# Editing an antibody Fv against a CSD domain-containing protein

Target, a CSD domain-containing protein from Gammaproteobacteria (residues unprefixed): MQTGVVKWFNNAKGYGFILSDIGHVDIFAHYSAIEMEGYRTLKAGQCVSYETVDGAKGLHASHIKLLETVHVPTAQFNDNKQAEPTKRSNLSESAETT

Starting Fv (heavy chain H:, light chain L:, each numbered sequentially): VH: QVQLQESGPGLVKPSETLSLTCTVSGFSVSDYTLHWVRQAPGKGLEWLGVINYGGDTLYNTPFTSRLTISVDTSKNQFSLKLSSVTAADTAVYYCARNDLVAMEHWGQGTLVTVSS VL: EIVLTQSPDFQSVTPKEKVTITCRASQSVIGLLHWYQQKPDQSPKLLIKHASTLASGIPSRFSGSGSGTDFTLTINSLEAEDAATYYCQQSGQDPETFGQGTKLEIK

Here is the predicted structure of the unmutated complex.
């Protein structure tokens, strides 16, 4: 079981990428791997748990589950306020799971 | 076996609405992301838009005001309507299905000519 | 909107030779770049998906590589039936776009 933050997800096409918490690797996420009720979709910034499937197509996420959304500590330990978000993705230092 | 087949009128008059249907077999239209792509005679491929498993659509920018993609789950079909056509809309129209990120399955294509 | 520029536009090739076709994206599409083959009067056929994964039923002489903005389709030992137009297509950003095409002919 691994954790990460949704980097982006295109609702109309049903896929996107998760940025892994460890290693900061882009993990492919397809709607068929999302475990939720109703319309299976993700949003940028959501925290997720997943398993990695390694194959000829590269790393794909399986068993993607939304984690409880928690307030991320604002002190991401930057001396000079260099913690400004990059364009559309923010990395969360929160490792809370379950 | 997965199959897609386009159908509709081969001739449409300018200013009218082009209407095409893609009939599929071997899968349900409600389970996949489904595309329309066209190709003007002698030209390259042009992506028109998509409808997904949840009914959401996305259209290529030049077509947002004229294009409608919809599904009919009961007939296992999805369709394209393009309003206010001109000669520039003359093309072979393809329907296609994504498996993951690429269009793995294509229909045979149908030529639509826009002419007076 | 992502512009895909293929190179070359046209190439005449001897059978058994190696062919390389490039596709350059105006912005990163990560690895969401796909290759299609289209023969005259036929629908496109998926060759390579996700930059480098061979599609089902495609001969192993076809291969793909690249990420970000620079992608390559390679045909390692050209066969006569490979005479066709080849398109790259990206699905990493909206709207989806195709390259202008590369026509291969057999000498």
């Amino acid at each position: 079981m691994q954790t990460g933050v949704v980097k982006w997800f295109n609702n109309a096409k049903g896929y996107g990428f998760i940025l892994s918490d460890i290693g900061h690797v882009d993990i492919f996420a397809h709607y068929s791997a999302i475990e939720m009720e109703g319309y299976r979709t993700l949003k940028a910034g959501q925290c997720v748990s997943y398993e990695t499937v390694d194959g000829a197509k590269g790393l794909h996420a399986s068993h993607i589950k939304l984690l409880e959304t928690v307030h991320v500590p604002t002190a991401q330990f930057n001396d000079n306020k260099q913690a400004e978000p990059t364009k559309r993705s923010n990395l969360s230092e929160s490792a809370e799971t379950t | 076996q997965v199959q897609l087949q386009e159908s509709g009128p081969g001739l449409v008059k300018p200013s009218e609405t082009l209407s095409l249907t893609c009939t599929v077999s071997g899968f349900s239209v409600s389970d996949y992301t489904l595309h329309w792509v066209r190709q003007a005679p002698g030209k390259g491929l042009e992506w028109l838009g998509v409808i997904n498993y949840g009914g959401d659509t996305l259209y290529n920018t030049p077509f947002t005001s004229r294009l409608t993609i919809s599904v009919d789950t009961s007939k296992n079909q999805f369709s394209l309507k393009l309003s206010s056509v001109t000669a520039a809309d003359t093309a072979v129209y393809y329907c296609a299905r994504n498996d993951l990120v690429a269009m793995e399955h294509w229909g045979q294509g149908t030529l639509v000519t826009v002419s007076s | 909107e992502i512009v895909l520029t293929q190179s070359p536009d046209f190439q005449s090739v001897t059978p058994k030779e190696k062919v390389t076709i490039t596709c350059r994206a105006s912005q990163s599409v990560i690895g969401l770049l796909h290759w299609y083959q289209q023969k005259p009067d036929q629908s496109p056929k998926l060759l390579i998906k996700h930059a480098s994964t061979l599609a089902s039923g495609i001969p192993s002489r076809f291969s793909g590589s690249g990420s970000g903005t620079d992608f390559t389709l390679t045909i390692n030992s050209l066969e006569a039936e490979d005479a066709a137009t080849y398109y790259c297509q990206q699905s990493g950003q909206d709207p989806e776009t195709f390259g202008q095409g590369t026509k291969l002919e057999i000498k």

All structures and effects of edits are inferred from computational predictions rather than measured.

## L: threonine 53 to aspartate, L: aspartate 94 to threonine

Q: L:Thr53 rests against target Lys57, while L:Asp94 hydrogen-bonds to Asn10 and forms a salt bridge with Lys13. Is this mutant predicted to be affinity-enhancing, affinity-reducing or neutral?

A: Strongly affinity-reducing, in the prediction. No reliable pose emerges. Losing a charged partner for Lys13 may be responsible, though the edits are not separated.

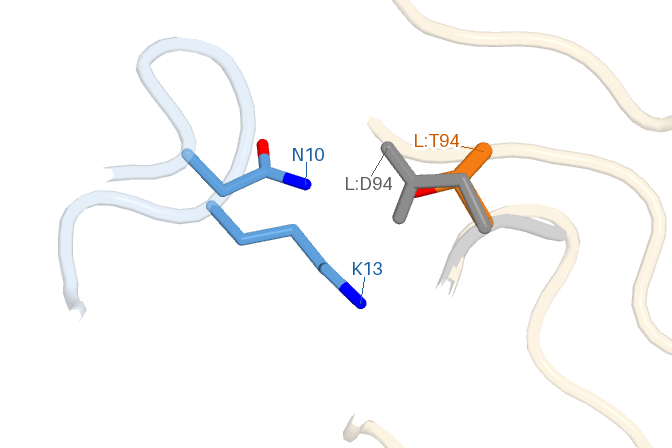
L: aspartate 94 to threonine on the earlier pose, with the old side chain gray, the new one orange, and target Asn10 and Lys13 blue. Throughout, dashed lines are the polar contacts of just the one model drawn; the description keeps to bonds found in a majority of the models.

## H: asparagine 52 to leucine, L: serine 91 to aspartate

Q: H:Asn52 hydrogen-bonds to target Tyr39 and the backbone of Asn11 and Ala12; L:Ser91 bonds to Lys13 and Tyr15. Does this mutant at least match the working design?

A: No, it is predicted to fall far short, with no dependable pose. Leucine cannot supply side-chain hydrogen bonds, and aspartate may bury a charge.

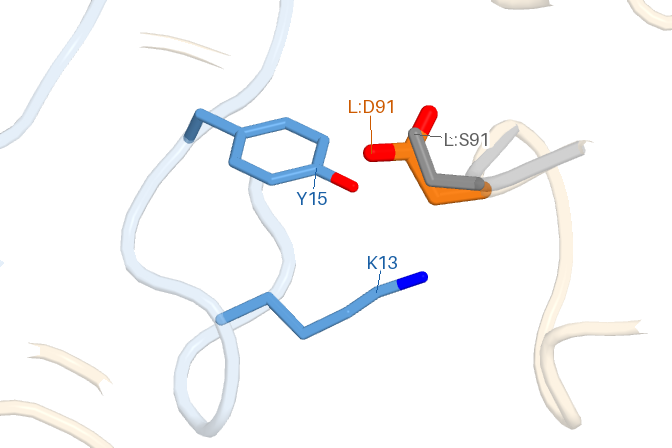
L: serine 91 to aspartate on the earlier pose, beside target Lys13 and Tyr15.

## L: alanine 51 to threonine, L: glycine 92 to phenylalanine

Q: Neither original residue touches the target consistently. Should we expect these edits to improve the binder?

A: No, expect no meaningful change. The pose adjusts and L:Phe92 meets Trp8, while L:Thr51 makes no lasting contact. The aromatic pairing apparently adds little.

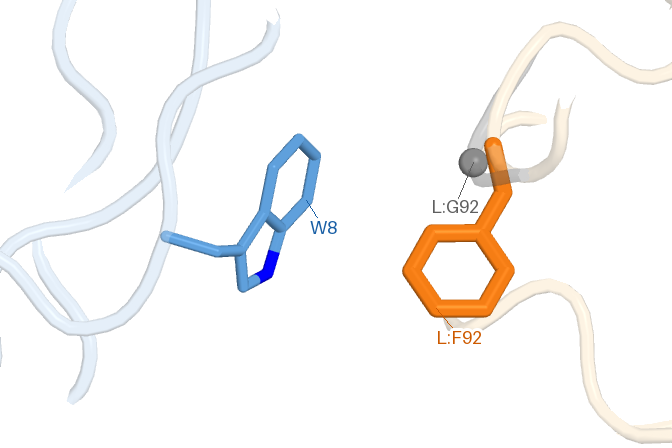
L: glycine 92 to phenylalanine, beside target Trp8.

## L: glycine 92 to threonine, L: glutamate 96 to aspartate

Q: L:Gly92 has no stable contact, while L:Glu96 lies against target Lys13 in a salt bridge. How would you classify the predicted effect on affinity?

A: Neutral. L:Thr92 grazes Trp8, and the shorter L:Asp96 loses the packing but keeps the salt bridge, suggesting that charge matters more than length.

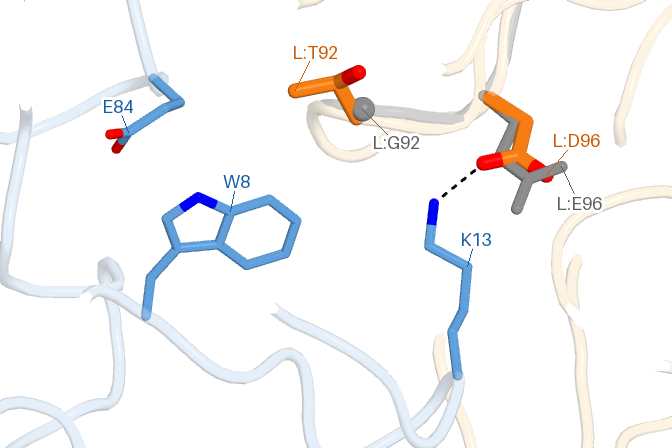
L: glutamate 96 to aspartate and L: glycine 92 to threonine, overlaid near target Trp8 and Lys13.

## H: leucine 100 to phenylalanine

Q: H:Leu100 sits against target His30. I need a binder at least as good as the working design; does this mutant clear that bar?

A: Yes, and it is predicted to surpass it, becoming the working design. In a shifted pose, H:Phe100 reaches Phe28, His30, Lys57 and His60. Its ring probably suits this largely aromatic patch, outweighing the lost H:Thr33 hydrogen bond to Lys13 and H:Val101 contact with Tyr15.

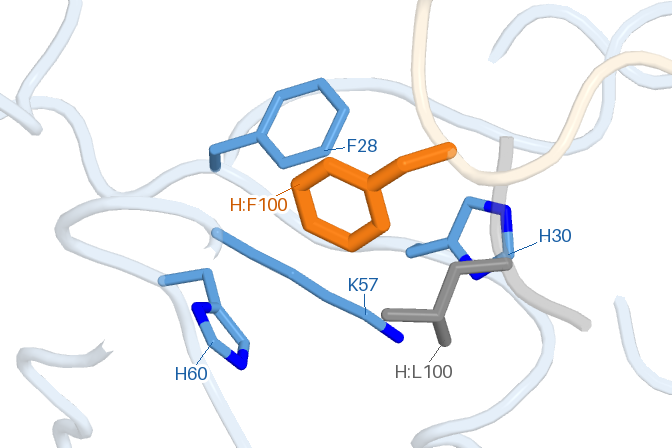
H: leucine 100 to phenylalanine, among target Phe28, His30, Lys57 and His60.

## H: valine 50 to aspartate, H: tyrosine 53 to leucine, H: threonine 57 to glutamine

Q: H:Val50 skims target Ala12 and Lys13, and H:Thr57 skims Ala12. H:Tyr53 nestles against Gly14, Tyr31 and Tyr39 and hydrogen-bonds to the Arg40 backbone. Should we expect improvement?

A: No, expect a steep decline. The binder cannot be placed with confidence. Losing the tyrosine's ring and hydroxyl is one plausible cause, and a buried aspartate is another.

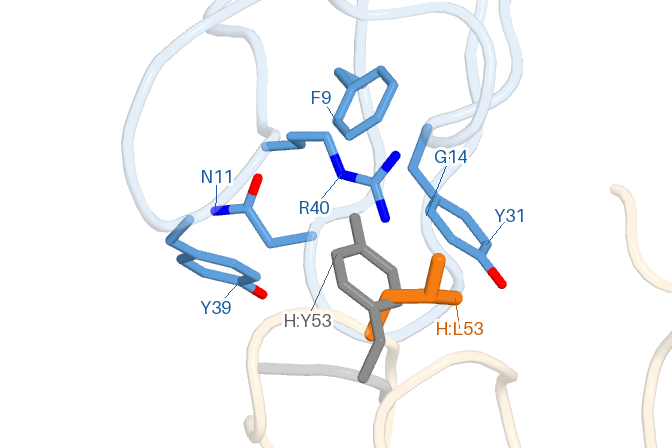
H: tyrosine 53 to leucine on the earlier pose, near target Gly14, Tyr31, Tyr39 and Arg40.

## H: threonine 33 to valine, L: histidine 50 to glutamate

Q: H:Thr33 leans on target Lys13, while L:His50 has no consistent partner. Do these edits enhance, reduce or preserve predicted affinity?

A: They enhance it, and both are carried forward. H:Val33 stays against Lys13, and L:Glu50 brushes Lys57 and His60. As the pose moves, H:Val101 regains Tyr15 and H:Phe100 leaves Lys57. Valine may suit a position no longer hydrogen-bonding, and glutamate may complement Lys57's charge, but neither is tested alone.

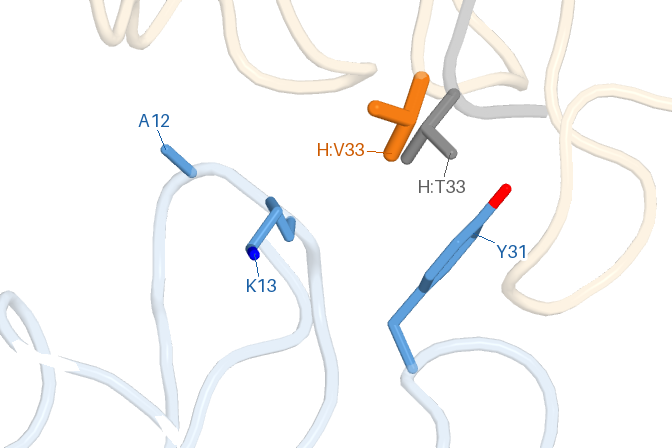
H: threonine 33 to valine, near target Ala12, Lys13 and Tyr31.

## L: glycine 92 to phenylalanine

Q: L:Gly92 now lightly touches target Tyr15. Is this mutant at least as good as the working design?

A: Yes, it is predicted to match it, but is not kept. The ring again lies against Trp8, a contact that seems dispensable.

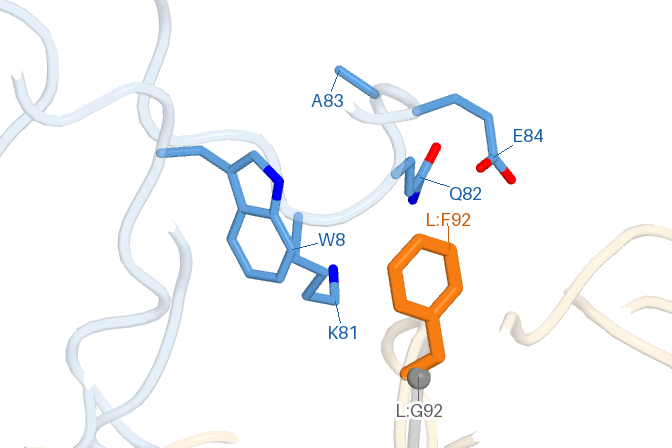
L: glycine 92 to phenylalanine, overlaid near target Trp8 and Lys81 through Glu84.

## H: asparagine 52 to methionine, H: tyrosine 53 to arginine, L: isoleucine 30 to arginine

Q: H:Asn52 bonds to target Asn11, Ala12 and Tyr39; H:Tyr53 contacts Gly14, Tyr31, Tyr39 and Arg40; L:Ile30 rests on Phe17. Should the binder improve?

A: No, expect a large decline, without a trustworthy pose. Methionine lacks asparagine's hydrogen-bonding amide, and the arginines may be unwelcome at an already basic site.

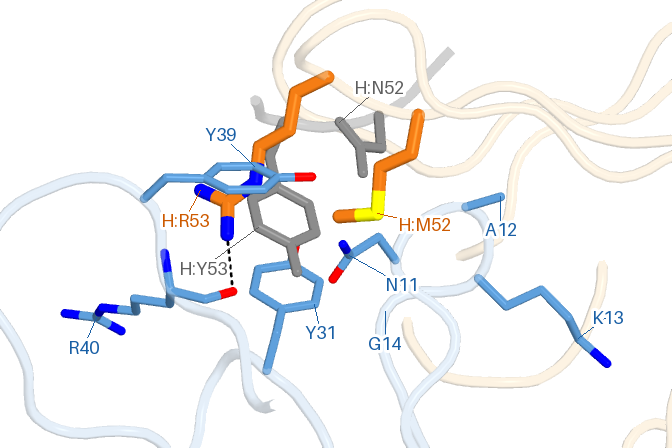
H: tyrosine 53 to arginine and H: asparagine 52 to methionine, near target Asn11, Ala12, Tyr31 and Tyr39.

## L: aspartate 94 to asparagine

Q: L:Asp94 hydrogen-bonds to target Asn10 and pairs with Lys13's charge. Is the amide predicted to be affinity-enhancing, affinity-reducing or neutral?

A: It sharply reduces predicted affinity. In an altered pose, L:Asn94 hydrogen-bonds to target Asn10, Lys13 and Thr97, but the salt bridge is gone. Since the side chains are almost identical in size, the negative charge is probably what matters.

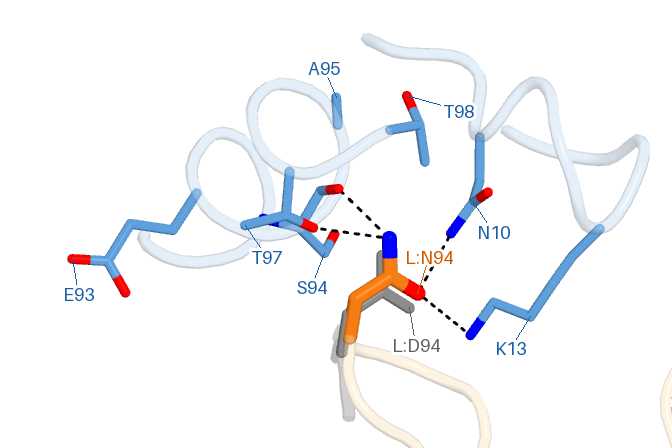
L: aspartate 94 to asparagine, with target Asn10, Lys13 and Thr97.

## H: asparagine 98 to glutamine, H: phenylalanine 100 to leucine, L: glycine 92 to phenylalanine

Q: H:Asn98 makes no lasting contact, H:Phe100 meets target Phe28, His30 and His60, and L:Gly92 grazes Tyr15. Does this mutant reach the working design's standard?

A: Yes, it is predicted to exceed it, and all three edits are kept. The pose shifts, H:Gln98 hydrogen-bonds to the Lys13 backbone, and the H:Asp99 backbone bonds to His30. H:Leu100 retains Phe28 and His30, while L:Phe92 meets Trp8. Glutamine's longer reach is a tempting explanation, since the other two residues offered no advantage earlier, but no mutant isolates it.

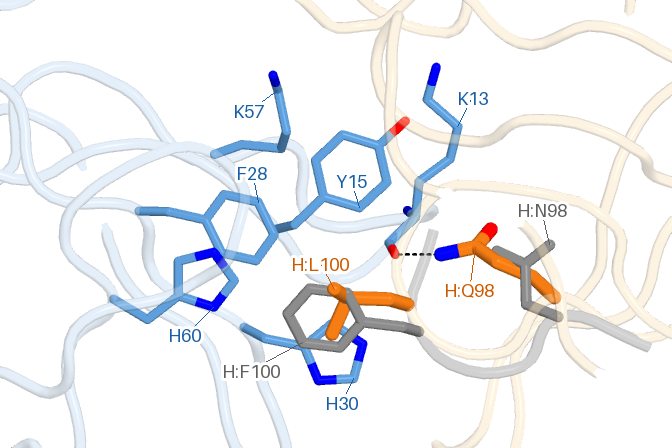
H: phenylalanine 100 to leucine and H: asparagine 98 to glutamine, near target Lys13, Phe28 and His30.

## H: valine 101 to methionine

Q: H:Val101 lies against target Tyr15 and Phe28. If we introduce methionine, should we expect improvement?

A: No, expect no meaningful change. H:Met101 keeps both partners and L:Leu32 picks up Phe17. Valine is apparently already large enough.

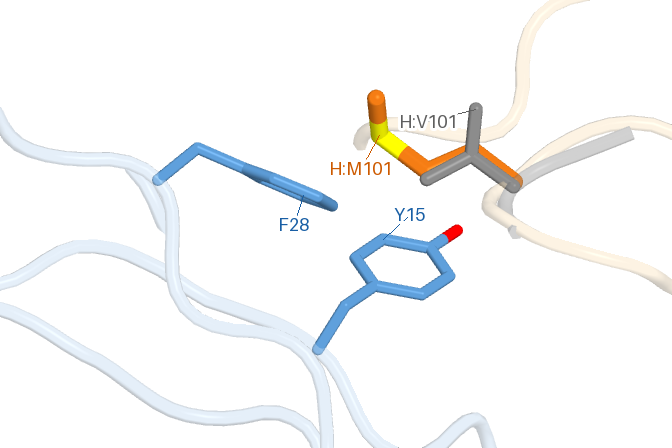
H: valine 101 to methionine, beside target Tyr15 and Phe28.

## H: aspartate 56 to asparagine, H: glutamine 98 to tyrosine, L: leucine 32 to lysine

Q: H:Asp56 bonds to target Tyr39 and H:Gln98 to the Lys13 backbone, while L:Leu32 skims Trp8 and Tyr15. Does predicted affinity rise, fall or hold?

A: It falls greatly, and no convincing pose remains. Tyrosine may crowd the Lys13 loop, or lysine may bring charge into an aromatic patch; the individual effects are unknown.

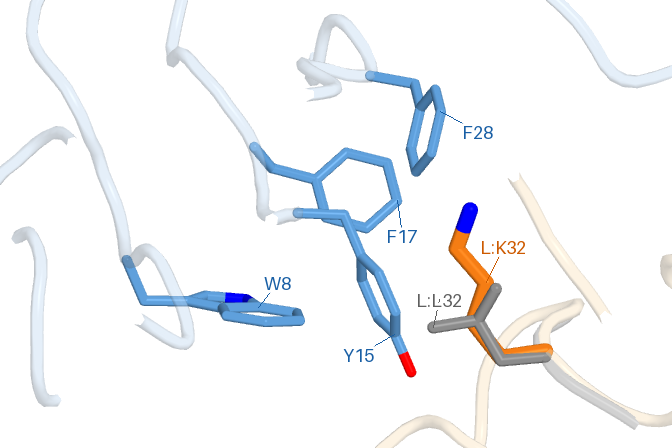
L: leucine 32 to lysine on the earlier pose, near target Trp8, Tyr15, Phe17 and Phe28.

## H: tyrosine 53 to asparagine, H: leucine 100 to tyrosine

Q: H:Tyr53 engages target Gly14, Tyr31, Tyr39 and Arg40, and H:Leu100 covers Phe28 and His30. Does this mutant at least equal the working design?

A: No, it is predicted to fall short. H:Tyr100 adds packing and a hydrogen bond with His60, but H:Asn53 only brushes Tyr39. The shifted pose gains some contacts while breaking hydrogen bonds from H:Asp31 to Tyr31 and H:Asp56 to Tyr39. Losses around these target tyrosines probably dominate.

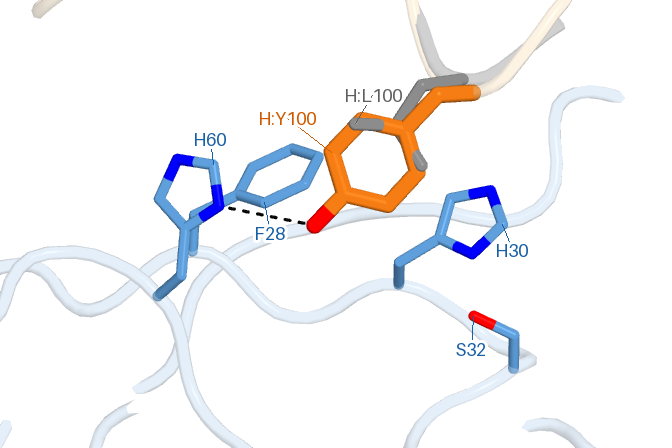
H: leucine 100 to tyrosine, overlaid near target Phe28, His30 and His60.

## H: tyrosine 32 to valine, H: valine 50 to methionine

Q: H:Tyr32 just reaches target Tyr31, and H:Val50 just reaches Ala12. Should we expect a better binder?

A: No, expect a much poorer one. H:Val32 still grazes Tyr31, while H:Met50 presses on Ala12 and Lys13, the pose moves, and H:Val33 loses Lys13. Methionine may crowd that loop, or H:Tyr32 may have supported the binder's own loop.

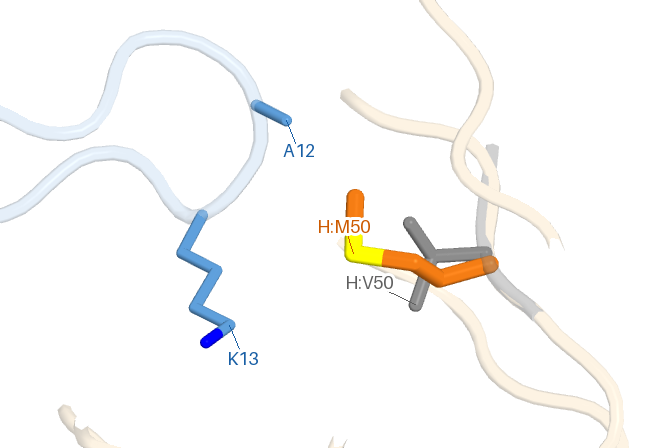
H: valine 50 to methionine, overlaid beside target Ala12 and Lys13.

## H: valine 33 to isoleucine

Q: H:Val33 rests against target Lys13. How would you classify this mutant's effect on affinity?

A: Affinity-reducing, as modelled. H:Ile33 keeps Lys13 and adds Tyr31, but H:Asn52 loses its bond to the Ala12 backbone and H:Tyr53 leaves Gly14. The extra carbon seems to nudge the binder out of register.

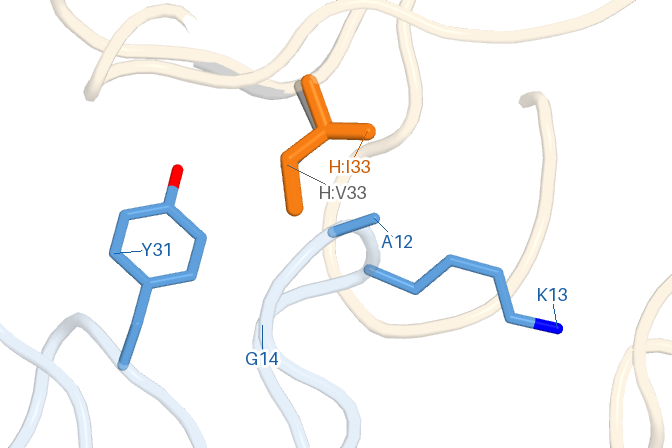
H: valine 33 to isoleucine, among target Ala12, Lys13, Gly14 and Tyr31.

## H: valine 33 to glycine, H: tyrosine 53 to threonine

Q: H:Val33 touches target Lys13, while H:Tyr53 spans Gly14, Tyr31, Tyr39 and Arg40. Does this mutant clear the bar set by the working design?

A: No, it is predicted to fall far below it. In a changed pose, H:Gly33 has no stable contact and H:Thr53 keeps only Tyr31. H:Asp56 loses Tyr39, and H:Asn52 its Ala12 bond. Shrinking both side chains probably deprives their neighbours of support.

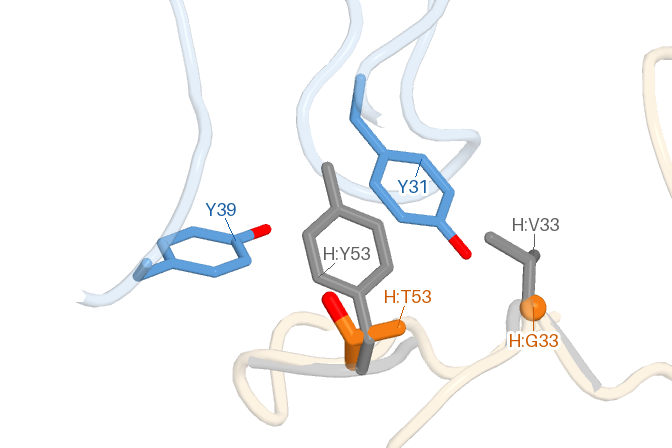
H: tyrosine 53 to threonine and H: valine 33 to glycine, overlaid near target Tyr31 and Tyr39.

## H: valine 101 to threonine, L: isoleucine 30 to serine

Q: H:Val101 contacts target Tyr15 and Phe28, and L:Ile30 contacts Phe17. Should we expect these edits to help?

A: No, expect little change. H:Thr101 keeps both partners, probably because it shares valine's shape. L:Ser30 releases Phe17, and as the pose adjusts, L:Leu32 settles against Tyr15 and L:Ser52 loses a hydrogen bond to Lys57. The lost contacts appear minor or compensated.

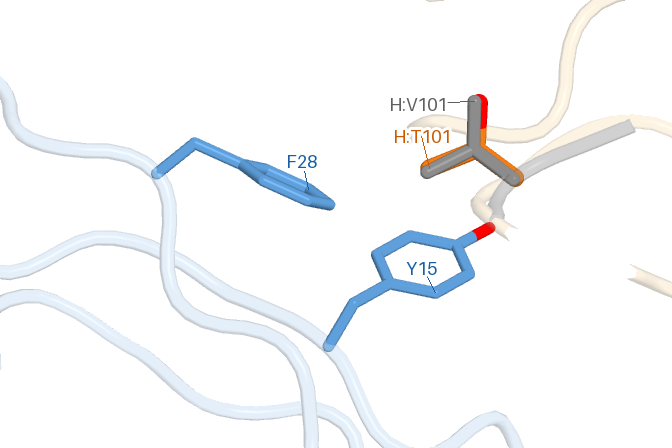
H: valine 101 to threonine, overlaid beside target Tyr15 and Phe28.

## The final design and what the target favors

The best design carries H: threonine 33 to valine, H: asparagine 98 to glutamine, L: histidine 50 to glutamate and L: glycine 92 to phenylalanine, with H:Leu100 restored. It is predicted to be far better than the start, with a confidently modelled interface.

Final sequence: VH: QVQLQESGPGLVKPSETLSLTCTVSGFSVSDYVLHWVRQAPGKGLEWLGVINYGGDTLYNTPFTSRLTISVDTSKNQFSLKLSSVTAADTAVYYCARQDLVAMEHWGQGTLVTVSS VL: EIVLTQSPDFQSVTPKEKVTITCRASQSVIGLLHWYQQKPDQSPKLLIKEASTLASGIPSRFSGSGSGTDFTLTINSLEAEDAATYYCQQSFQDPETFGQGTKLEIK

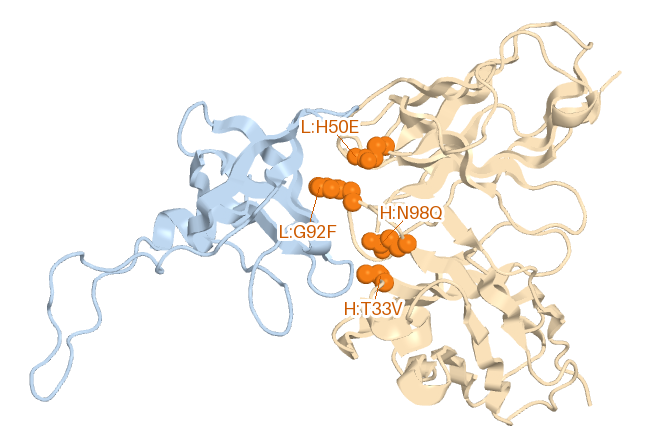
The final complex, with the target pale blue, the binder pale orange and side chains differing from the start as orange spheres.

The predictions favor acidic partners for target Lys13: aspartate at L:94, and glutamate or aspartate at L:96. They also favor hydrogen bonds along the stretch from Asn11 to Tyr15, supplied by H:Asn52, H:Gln98 and L:Ser91. H:Tyr53 and H:Asp56 hold the Tyr39 region, and every mutant replacing H:Tyr53 fares worse, although each carries other edits too.

Compact side chains appear preferable at H:33 and H:50, where the best design has valine. The Tyr15, Phe28 and His30 surface is more forgiving, accepting leucine or phenylalanine at H:100 and valine, methionine or threonine at H:101. L:Glu50 plausibly complements Lys57, while L:92 tolerates several sizes.

The predictions argue against neutralizing L:Asp94 or adding bulk at H:33 and, less directly, against replacing H:Asn52 or H:Tyr53 or placing positive charges beside the target's aromatic residues. They give little reason to add a contact if doing so disturbs the fit around Lys13 and Tyr39.